User: The target is the bacterial toxin RelE2: MKIKMTRLALNDLQTTKDYISQDKPDEAITVMQRIMEAIEHIATFPSIGRTGRVPRTKELVVSGTPLIVVYQVKDNTLFIVRIIHSARKWP

The starting nanobody, numbered sequentially like the target, is: EVQLVESGGGVVQPGGSLRLSCAASGFTISKYLMYWYRQAAGIERELIASIGRSGITYYVDSVKGRFTISRDNSENTMYLQMNSLRAEDTGLYYCASNRVRLIGGVFKSVEYWGQGTLVTVSS

Structure prediction before any mutation:
Amino acid sequence: MKIKMTRLALNDLQTTKDYISQDKPDEAITVMQRIMEAIEHIATFPSIGRTGRVPRTKELVVSGTPLIVVYQVKDNTLFIVRIIHSARKWP
Amino acid sequence: EVQLVESGGGVVQPGGSLRLSCAASGFTISKYLMYWYRQAAGIERELIASIGRSGITYYVDSVKGRFTISRDNSENTMYLQMNSLRAEDTGLYYCASNRVRLIGGVFKSVEYWGQGTLVTVSS
């Protein structure tokens, strides 16, 4: 299965890293590792997430963080659509 | 040589418990994504639980709160603690390991599978 990140998801990832790093750089490293491991789990079994707020998407909470990976599977490709904070209003 | 060997399956009454083991050789389990799946007769294999390299876990809804995946790195063994077993949990249980790798801007997984251990939940 191919994995692609949208431009918005790449920006979400960078924004999350920068935000946490301002005060807690070690935590930023840990959170980034957890996001990547969540993506690995999704790539292995895409059905693990719950039905997303946006049609044709799924969501997986990144274990041990308040972050959610929004993703979609289409034509044997996994698209990472967004990486959002669970407390924030989205879309 | 990579080898995964499941054990601990058996016959158990509804509401009972079992602990499955997945002994690994040829690789270090803490460096891999490890998971359990099951197959009931006439049905495709389904993922039930996984444990990542940092120890984070994910479960499908049908087993959340009843099943616990864990590992013992000193024994190079993964476990599945199954509590409150139901008839629909009957099936052949397999452990597996994957590496998700970036290849040319895409992630690809390499899978290793065990042979399975049978769990039967019946009166």
């Amino acid at each position: 299965m191919k994995i692609k990140m949208t431009r918005l998801a790449l920006n979400d990832l960078q924004t999350t890293k920068d935000y946490i790093s301002q005060d807690k750089p070690d935590e930023a490293i840990t959170v980034m590792q957890r996001i990547m491991e969540a993506i690995e789990h999704i790539a292995t079994f895409p059905s693990i997430g719950r039905t997303g707020r946006v049609p044709r998407t799924k969501e997986l909470v990144v274990s041990g963080t308040p972050l959610i990976v929004v993703y979609q599977v289409k034509d044997n490709t996994l698209f990472i659509v967004r990486i959002i904070h669970s407390a924030r209003k989205w879309p | 040589e990579v080898q995964l060997v499941e054990s601990g399956g058996g016959v158990v009454q509804p509401g009972g418990s079992l602990r499955l083991s997945c002994a690994a050789s040829g690789f270090t389990i803490s460096k891999y994504l490890m998971y359990w799946y099951r197959q009931a007769a006439g049905i495709e294999r389904e993922l039930i639980a996984s444990i990542g390299r940092s120890g984070i876990t994910y479960y499908v809804d049908s087993v959340k709160g009843r099943f616990t995946i864990s590992r013992d790195n000193s024994e190079n063994t993964m476990y599945l603690q199954m509590n409150s077993l139901r008839a629909e949990d009957t099936g052949l249980y397999y452990c597996a390991s994957n590496r998700v790798r970036l290849i040319g801007g895409v992630f690809k997984s390499v899978e290793y599978w065990g042979q399975g251990t049978l769990v039967t939940v019946s009166s």

All structures and binding outcomes here are computed predictions, not measurements.

Is threonine in place of the binder's Tyr58 tolerated without loss of affinity?

Model: No, predicted affinity drops, so the starting design remains the current lead. Tyr58, in CDR2, rests against the target's His41, Ile48 and Leu60 and hydrogen bonds to its Ser63 backbone. With threonine, the binder cannot be placed reliably, probably because the short side chain cannot span that surface.

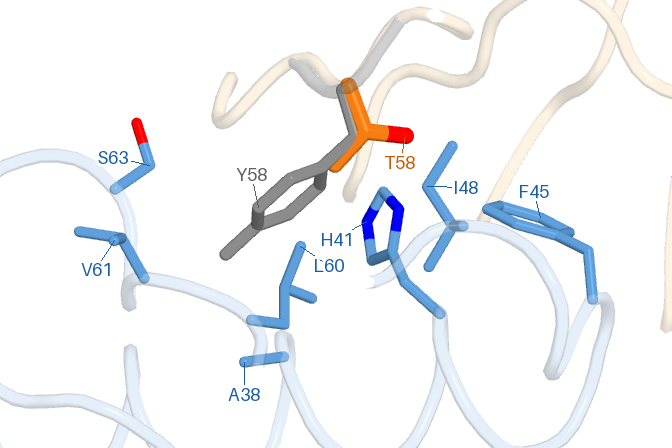
Threonine in place of Tyr58 is overlaid on the earlier pose, with the old side chain gray, the new one orange and target residues, including His41, Ile48 and Ser63, blue. These views use one predicted model apiece and draw its polar contacts as dashes; a bond that most other predictions lack is treated as absent in the text.

User: Does the variant with serine in place of Gly52 and leucine in place of Asn98 hold the target more tightly?

Model: Seemingly yes: predicted binding improves, and it becomes the current lead. In CDR3, Asn98 only grazes the target's Thr44, whereas leucine lies against both Glu40 and Thr44. Position 52, in CDR2, still just brushes the target. The pose shifts, adding a backbone hydrogen bond between the binder's Val100 and the target's Glu40, and bringing the binder's Phe107 against the target's Lys4 and Ile80. Closer CDR3 packing may explain the gain, though neither substitution is tested alone.

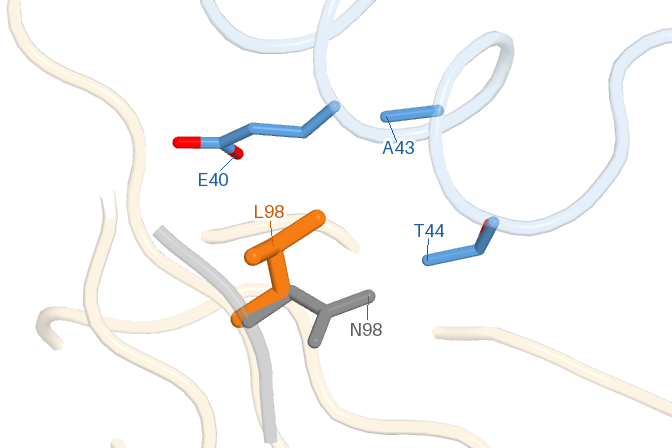
Leucine in place of Asn98 appears beside the target's Glu40, Ala43 and Thr44, with the old binder overlaid on the new pose.

User: Where does the variant with lysine in place of Arg53 and alanine in place of Tyr58 land relative to the current lead?

Model: Far below it in predicted binding. In the lead, CDR2's Arg53 leans on the target's Glu37 and forms a salt bridge with its Glu40, while Tyr58 now covers the target's Phe45 and Ile48. The variant has no dependable pose. Lysine keeps the charge, so the missing ring is a plausible cause, but both changes could contribute.

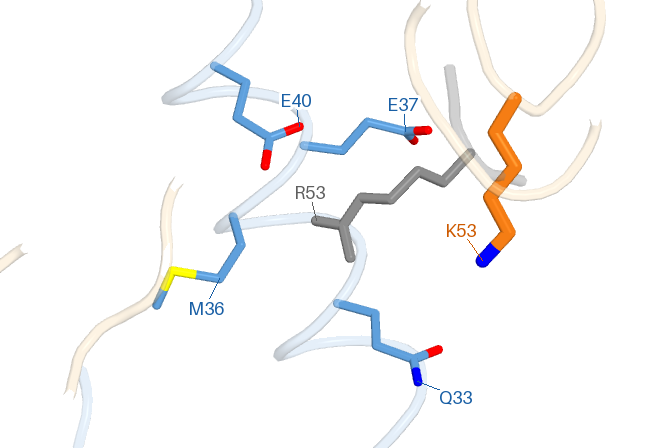
Lysine in place of Arg53 is shown with the target's Glu37 and Glu40.

User: Do glutamate in place of Arg53 and alanine in place of Tyr58 weaken or strengthen binding?

Model: They greatly weaken predicted binding, and the pose is again uncertain. Glutamate would replace the salt bridge with a negative charge facing the target's Glu37 and Glu40. Repulsion is likely, but its cost cannot be separated from losing the tyrosine.

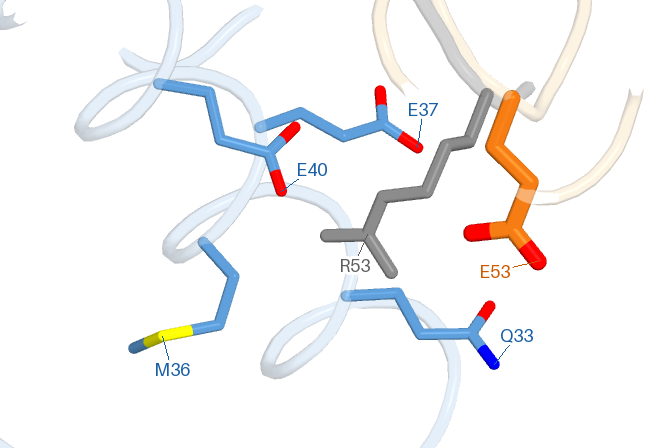
Glutamate in place of Arg53 is overlaid on the earlier pose near the target's Glu37 and Glu40.

User: Would histidine in place of Ser52 and asparagine in place of Ser54 be worth keeping?

Model: No, predicted binding declines sharply. In the lead, Ser54 hydrogen bonds to the target's Glu37 through both backbone and side chain, and Ser52 skims the target's Glu37 and His41. No convincing pose emerges for the variant, perhaps because larger residues crowd this CDR2 turn against the target's helix.

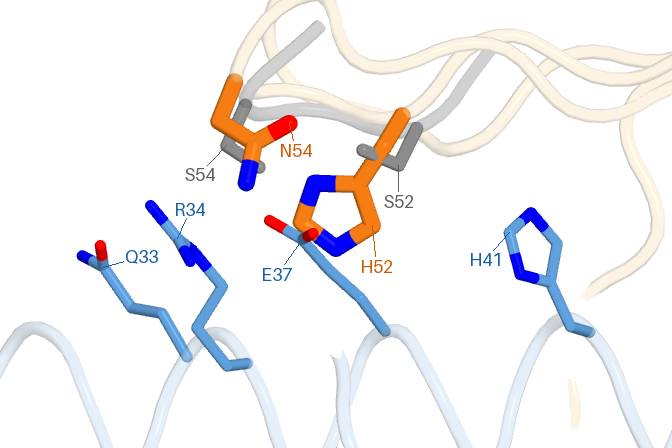
Histidine in place of Ser52 and asparagine in place of Ser54 are overlaid on the earlier pose near the target's Glu37 and His41.

User: Is leucine in place of Phe107 tolerated without loss of affinity?

Model: Yes, and predicted affinity even improves, making this the current lead. Phe107, in CDR3, touches the target's Ile3, Lys4, Met5, Ile39 and Ile80. Leucine keeps only Ile3 and Met5, on a target strand, but the binder's Leu102 now reaches the target's Leu10. A smaller hydrophobic residue may let the loop settle better.

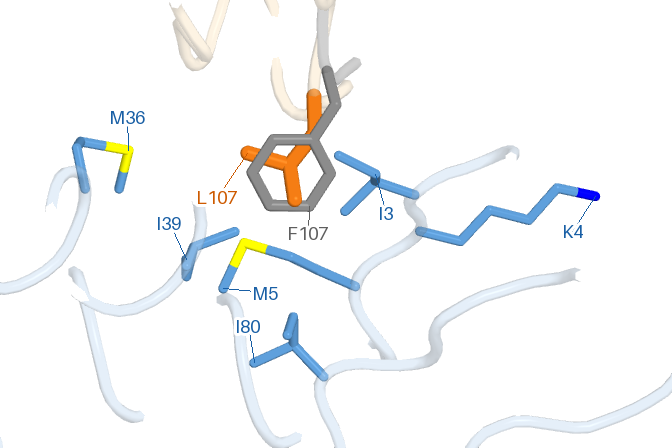
Leucine in place of Phe107 is shown with the target's Ile3, Met5, Ile39 and Ile80.

User: Does the variant with glutamine in place of Leu33 and histidine in place of Ser52 hold on more tightly?

Model: Seemingly not; its modelled grip loosens greatly, leaving no reliable pose. In the lead, CDR1's Leu33 nestles against the target's Glu40, His41 and Thr44, and Ser52 now hydrogen bonds to the target's Glu37. Polar glutamine may pack less well, and histidine may not fit where serine does.

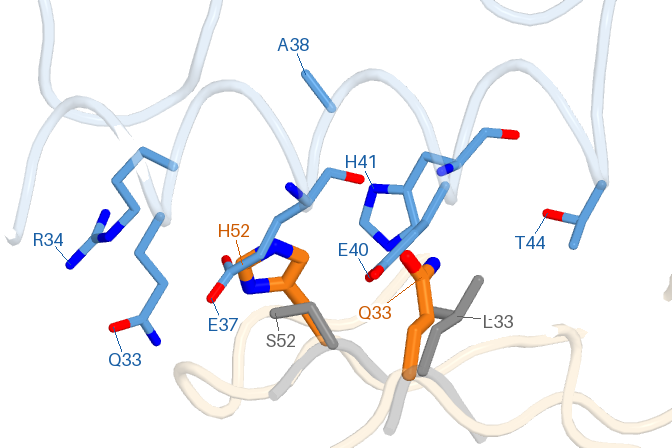
Glutamine in place of Leu33 and histidine in place of Ser52 are overlaid on the earlier pose near the target's Glu37, His41 and Thr44.

User: Where does the variant with histidine in place of Tyr35 and methionine in place of Ser52 land?

Model: Far below the current lead in predicted binding. Histidine preserves CDR1's contact with the target's Thr44, but methionine trades serine's hydrogen bond to the target's Glu37 for contact with its His41. The binder's Arg53 also loses its salt bridge and approaches the target's positively charged Arg34. Disrupted polar contacts in CDR2 are a likely explanation, though either substitution could be responsible.

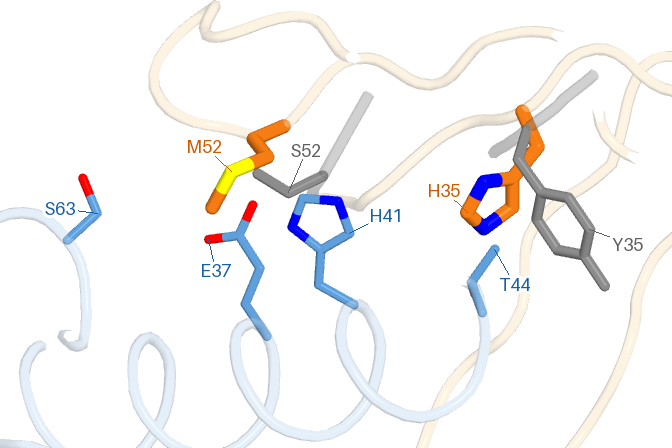
Methionine in place of Ser52 and histidine in place of Tyr35 are shown with the target's Glu37, His41 and Thr44.

User: Do tyrosine in place of Leu33 and tryptophan in place of Tyr58 weaken or strengthen binding?

Model: They weaken computed binding severely. The original residues fit against the target around His41 and Phe45 respectively, and the variant cannot be positioned with confidence. Both replacements are bulkier, so one or both may exceed the available room.

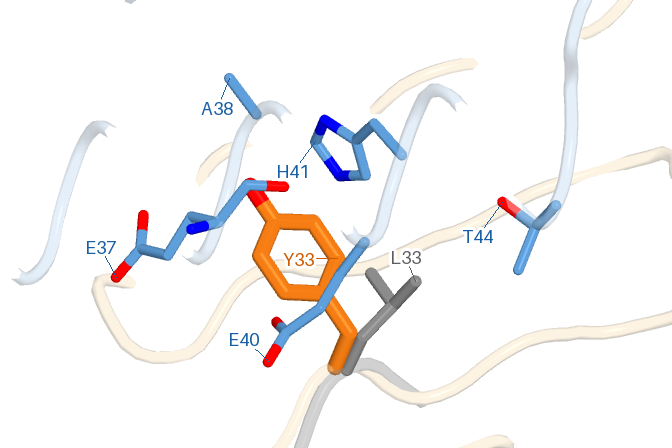
Tyrosine in place of Leu33 is overlaid on the earlier pose near the target's Glu40, His41 and Thr44.

User: Would valine in place of Arg101 be worth keeping?

Model: No, predicted binding falls steeply. Neither residue at this CDR3 position steadily touches the target. Elsewhere, the binder's Val100 and Leu107 gain contact with the target's Ile39 and Met36 respectively, while its Leu102 leaves the target's Leu10 and its Ser54 loses the backbone hydrogen bond to the target's Glu37. Arginine may support the loop's shape, but the contacts do not clearly explain so large a loss.

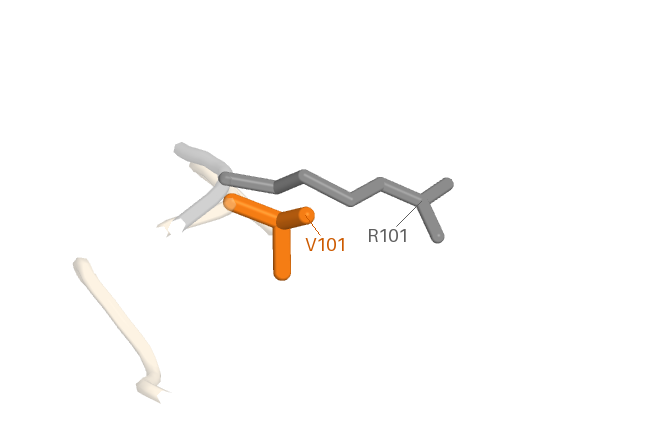
Valine in place of Arg101 is shown with no target residue close enough to draw.

User: Are tyrosine in place of Ser52 and phenylalanine in place of Ile56 tolerated without loss of affinity?

Model: No, much of the predicted affinity is lost. Tyrosine hydrogen bonds to the target's His41 instead of its Glu37, and both new CDR2 rings meet the target's Ser63, which Ile56 only brushes. However, the binder's Ser54 stops hydrogen bonding to Glu37, although its Arg53 gains a backbone bond there. The rings seem to add contacts at the expense of a better polar fit.

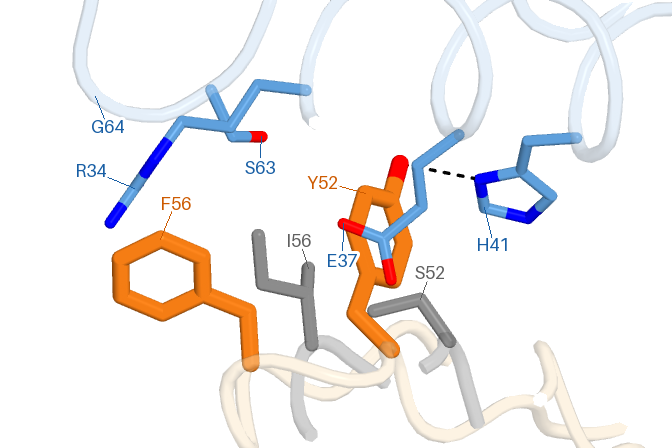
Tyrosine in place of Ser52 and phenylalanine in place of Ile56 are shown with the target's Glu37, His41 and Ser63.

User: Does the variant with glutamate in place of Tyr35 hold on more tightly?

Model: Seemingly not; its predicted grip is far looser, with no trustworthy pose. Tyr35 rests on the target's Thr44. Glutamate removes the ring and puts negative charge in the vicinity of the target's Glu40, and either effect could be costly.

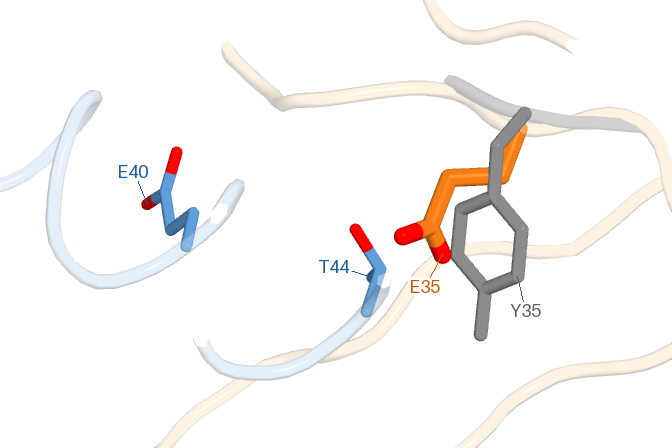
Glutamate in place of Tyr35 is overlaid on the earlier pose near the target's Glu40 and Thr44.

User: Where does the variant with lysine in place of Leu33 and aspartate in place of Ile56 land?

Model: Far below the current lead in predicted binding, and its placement is uncertain. Leu33 sits against the target's helix at Glu40, His41 and Thr44, while Ile56 touches the target only lightly. Both substitutions exchange a hydrophobic side chain for a charge, which may be expensive to bury.

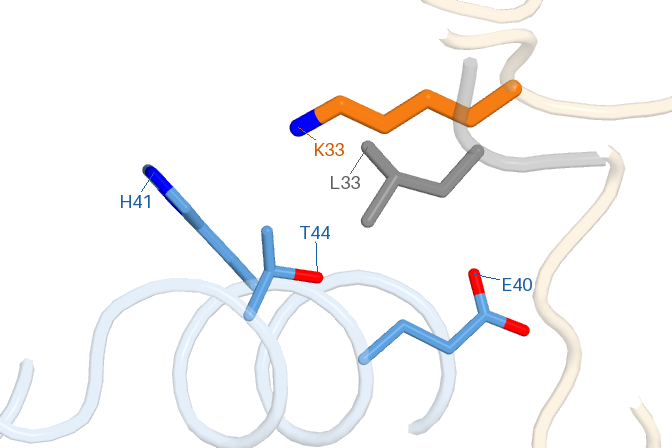
Lysine in place of Leu33 is shown with the target's Glu40, His41 and Thr44.

User: Do tyrosine in place of Ile56 and leucine in place of Gly105 weaken or strengthen binding?

Model: They weaken predicted binding. Both original residues hardly meet the target, whereas tyrosine reaches its Phe45 and leucine, in CDR3, reaches its Leu13, Gln14 and Lys17. But the pose shifts, and the binder's Leu33, Arg53 and Ser54 each give up some contact. The new packing may draw the binder away from a better seat.

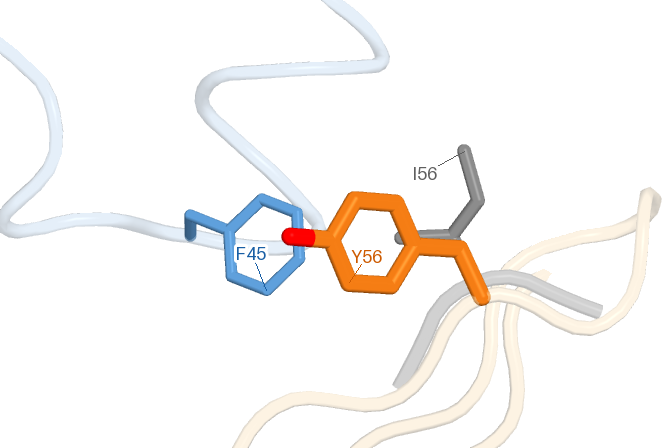
Tyrosine in place of Ile56 appears beside the target's Phe45, with the old binder overlaid on the new pose.

User: Would lysine in place of Arg99 be worth keeping?

Model: Not especially; predicted binding barely changes, so the current lead keeps arginine. Both residues at this CDR3 position just graze the target's Glu40, and both are long, flexible and positive, which probably makes them interchangeable.

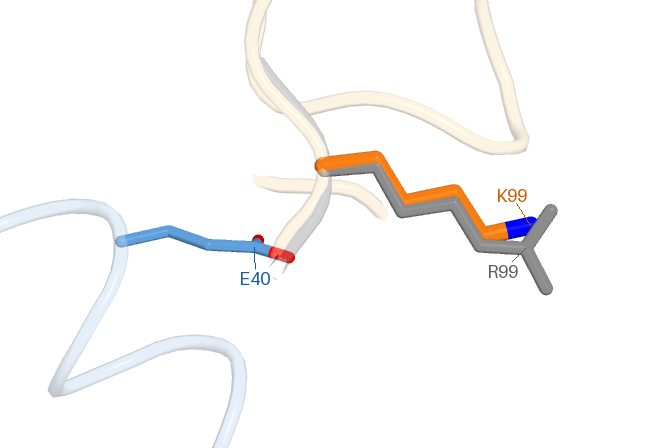
Lysine in place of Arg99 is shown with the target's Glu40.

User: Are glycine in place of Lys31 and glutamate in place of Gly104 tolerated without loss of affinity?

Model: Yes, and predicted affinity even improves, so both enter the current lead. Neither position 31 in CDR1 nor position 104 in CDR3 steadily touches the target before or after, so the contacts do not explain the gain. The binder's Leu33 even leaves the target's Thr44, and its Ser54 loses the backbone bond to the target's Glu37, suggesting that those losses alone do not account for earlier declines.

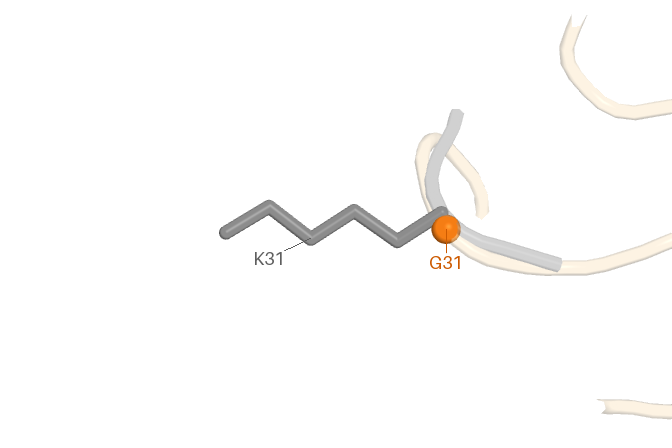
Glycine in place of Lys31 is shown with no target residue close enough to draw.

User: Does the variant with histidine in place of Arg99 hold on more tightly?

Model: Seemingly not; its modelled grip loosens drastically, and no reliable pose remains. Arg99's faint contact with the target's Glu40 hardly explains this. Since lysine is tolerated, the position may need length or positive charge, which the shorter, mostly neutral histidine lacks.

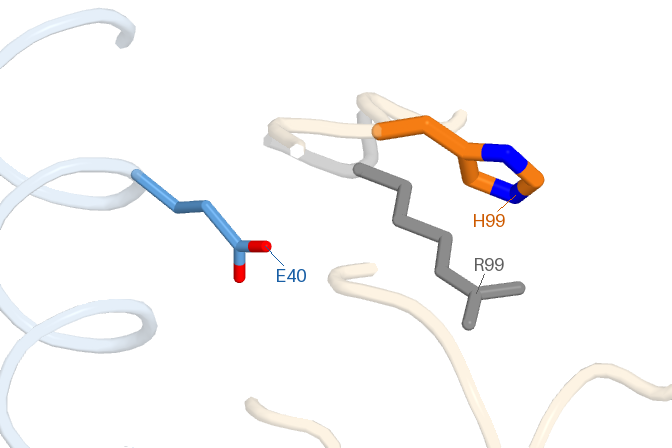
Histidine in place of Arg99 is shown with the target's Glu40.

User: Which design is best overall, and what does this target want from a binder?

Model: The best design carries Gly31, Ser52, Leu98, Glu104 and Leu107. Its predicted binding is far better than the starting design's, with moderate confidence in the interface.

Its sequence is: EVQLVESGGGVVQPGGSLRLSCAASGFTISGYLMYWYRQAAGIERELIASISRSGITYYVDSVKGRFTISRDNSENTMYLQMNSLRAEDTGLYYCASLRVRLIEGVLKSVEYWGQGTLVTVSS

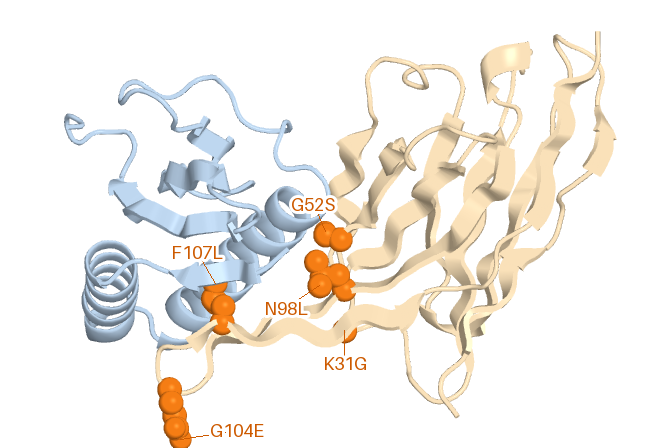
The whole final complex shows the target in pale blue and the binder in pale orange, with side chains that differ from the start as orange spheres.

The predictions favor a binder centered on the target's helix at Glu37, Glu40, His41 and Thr44. In CDR2, that means small hydrogen-bonding residues, with Ser50 meeting His41 and both Ser52 and Ser54 meeting Glu37, plus a positive Arg53 paired with Glu40. Around them, the binder's Leu33, Leu98 and Val100 supply moderately sized hydrophobic side chains, while its Tyr35 covers the target's Thr44 and its Tyr58 covers the target's Phe45 and Ile48.

In CDR3, the predictions favor leucines at 102 and 107 against the target's Ile3, Met5 and Leu10. They also favor arginine or lysine at 99 and arginine over valine at 101, despite little direct contact. They disfavor shrinking Tyr58 or making position 35 acidic. On the weaker evidence of paired substitutions, they also disfavor bulk at 52, polar or aromatic residues at 33, and aromatic or acidic residues at 56.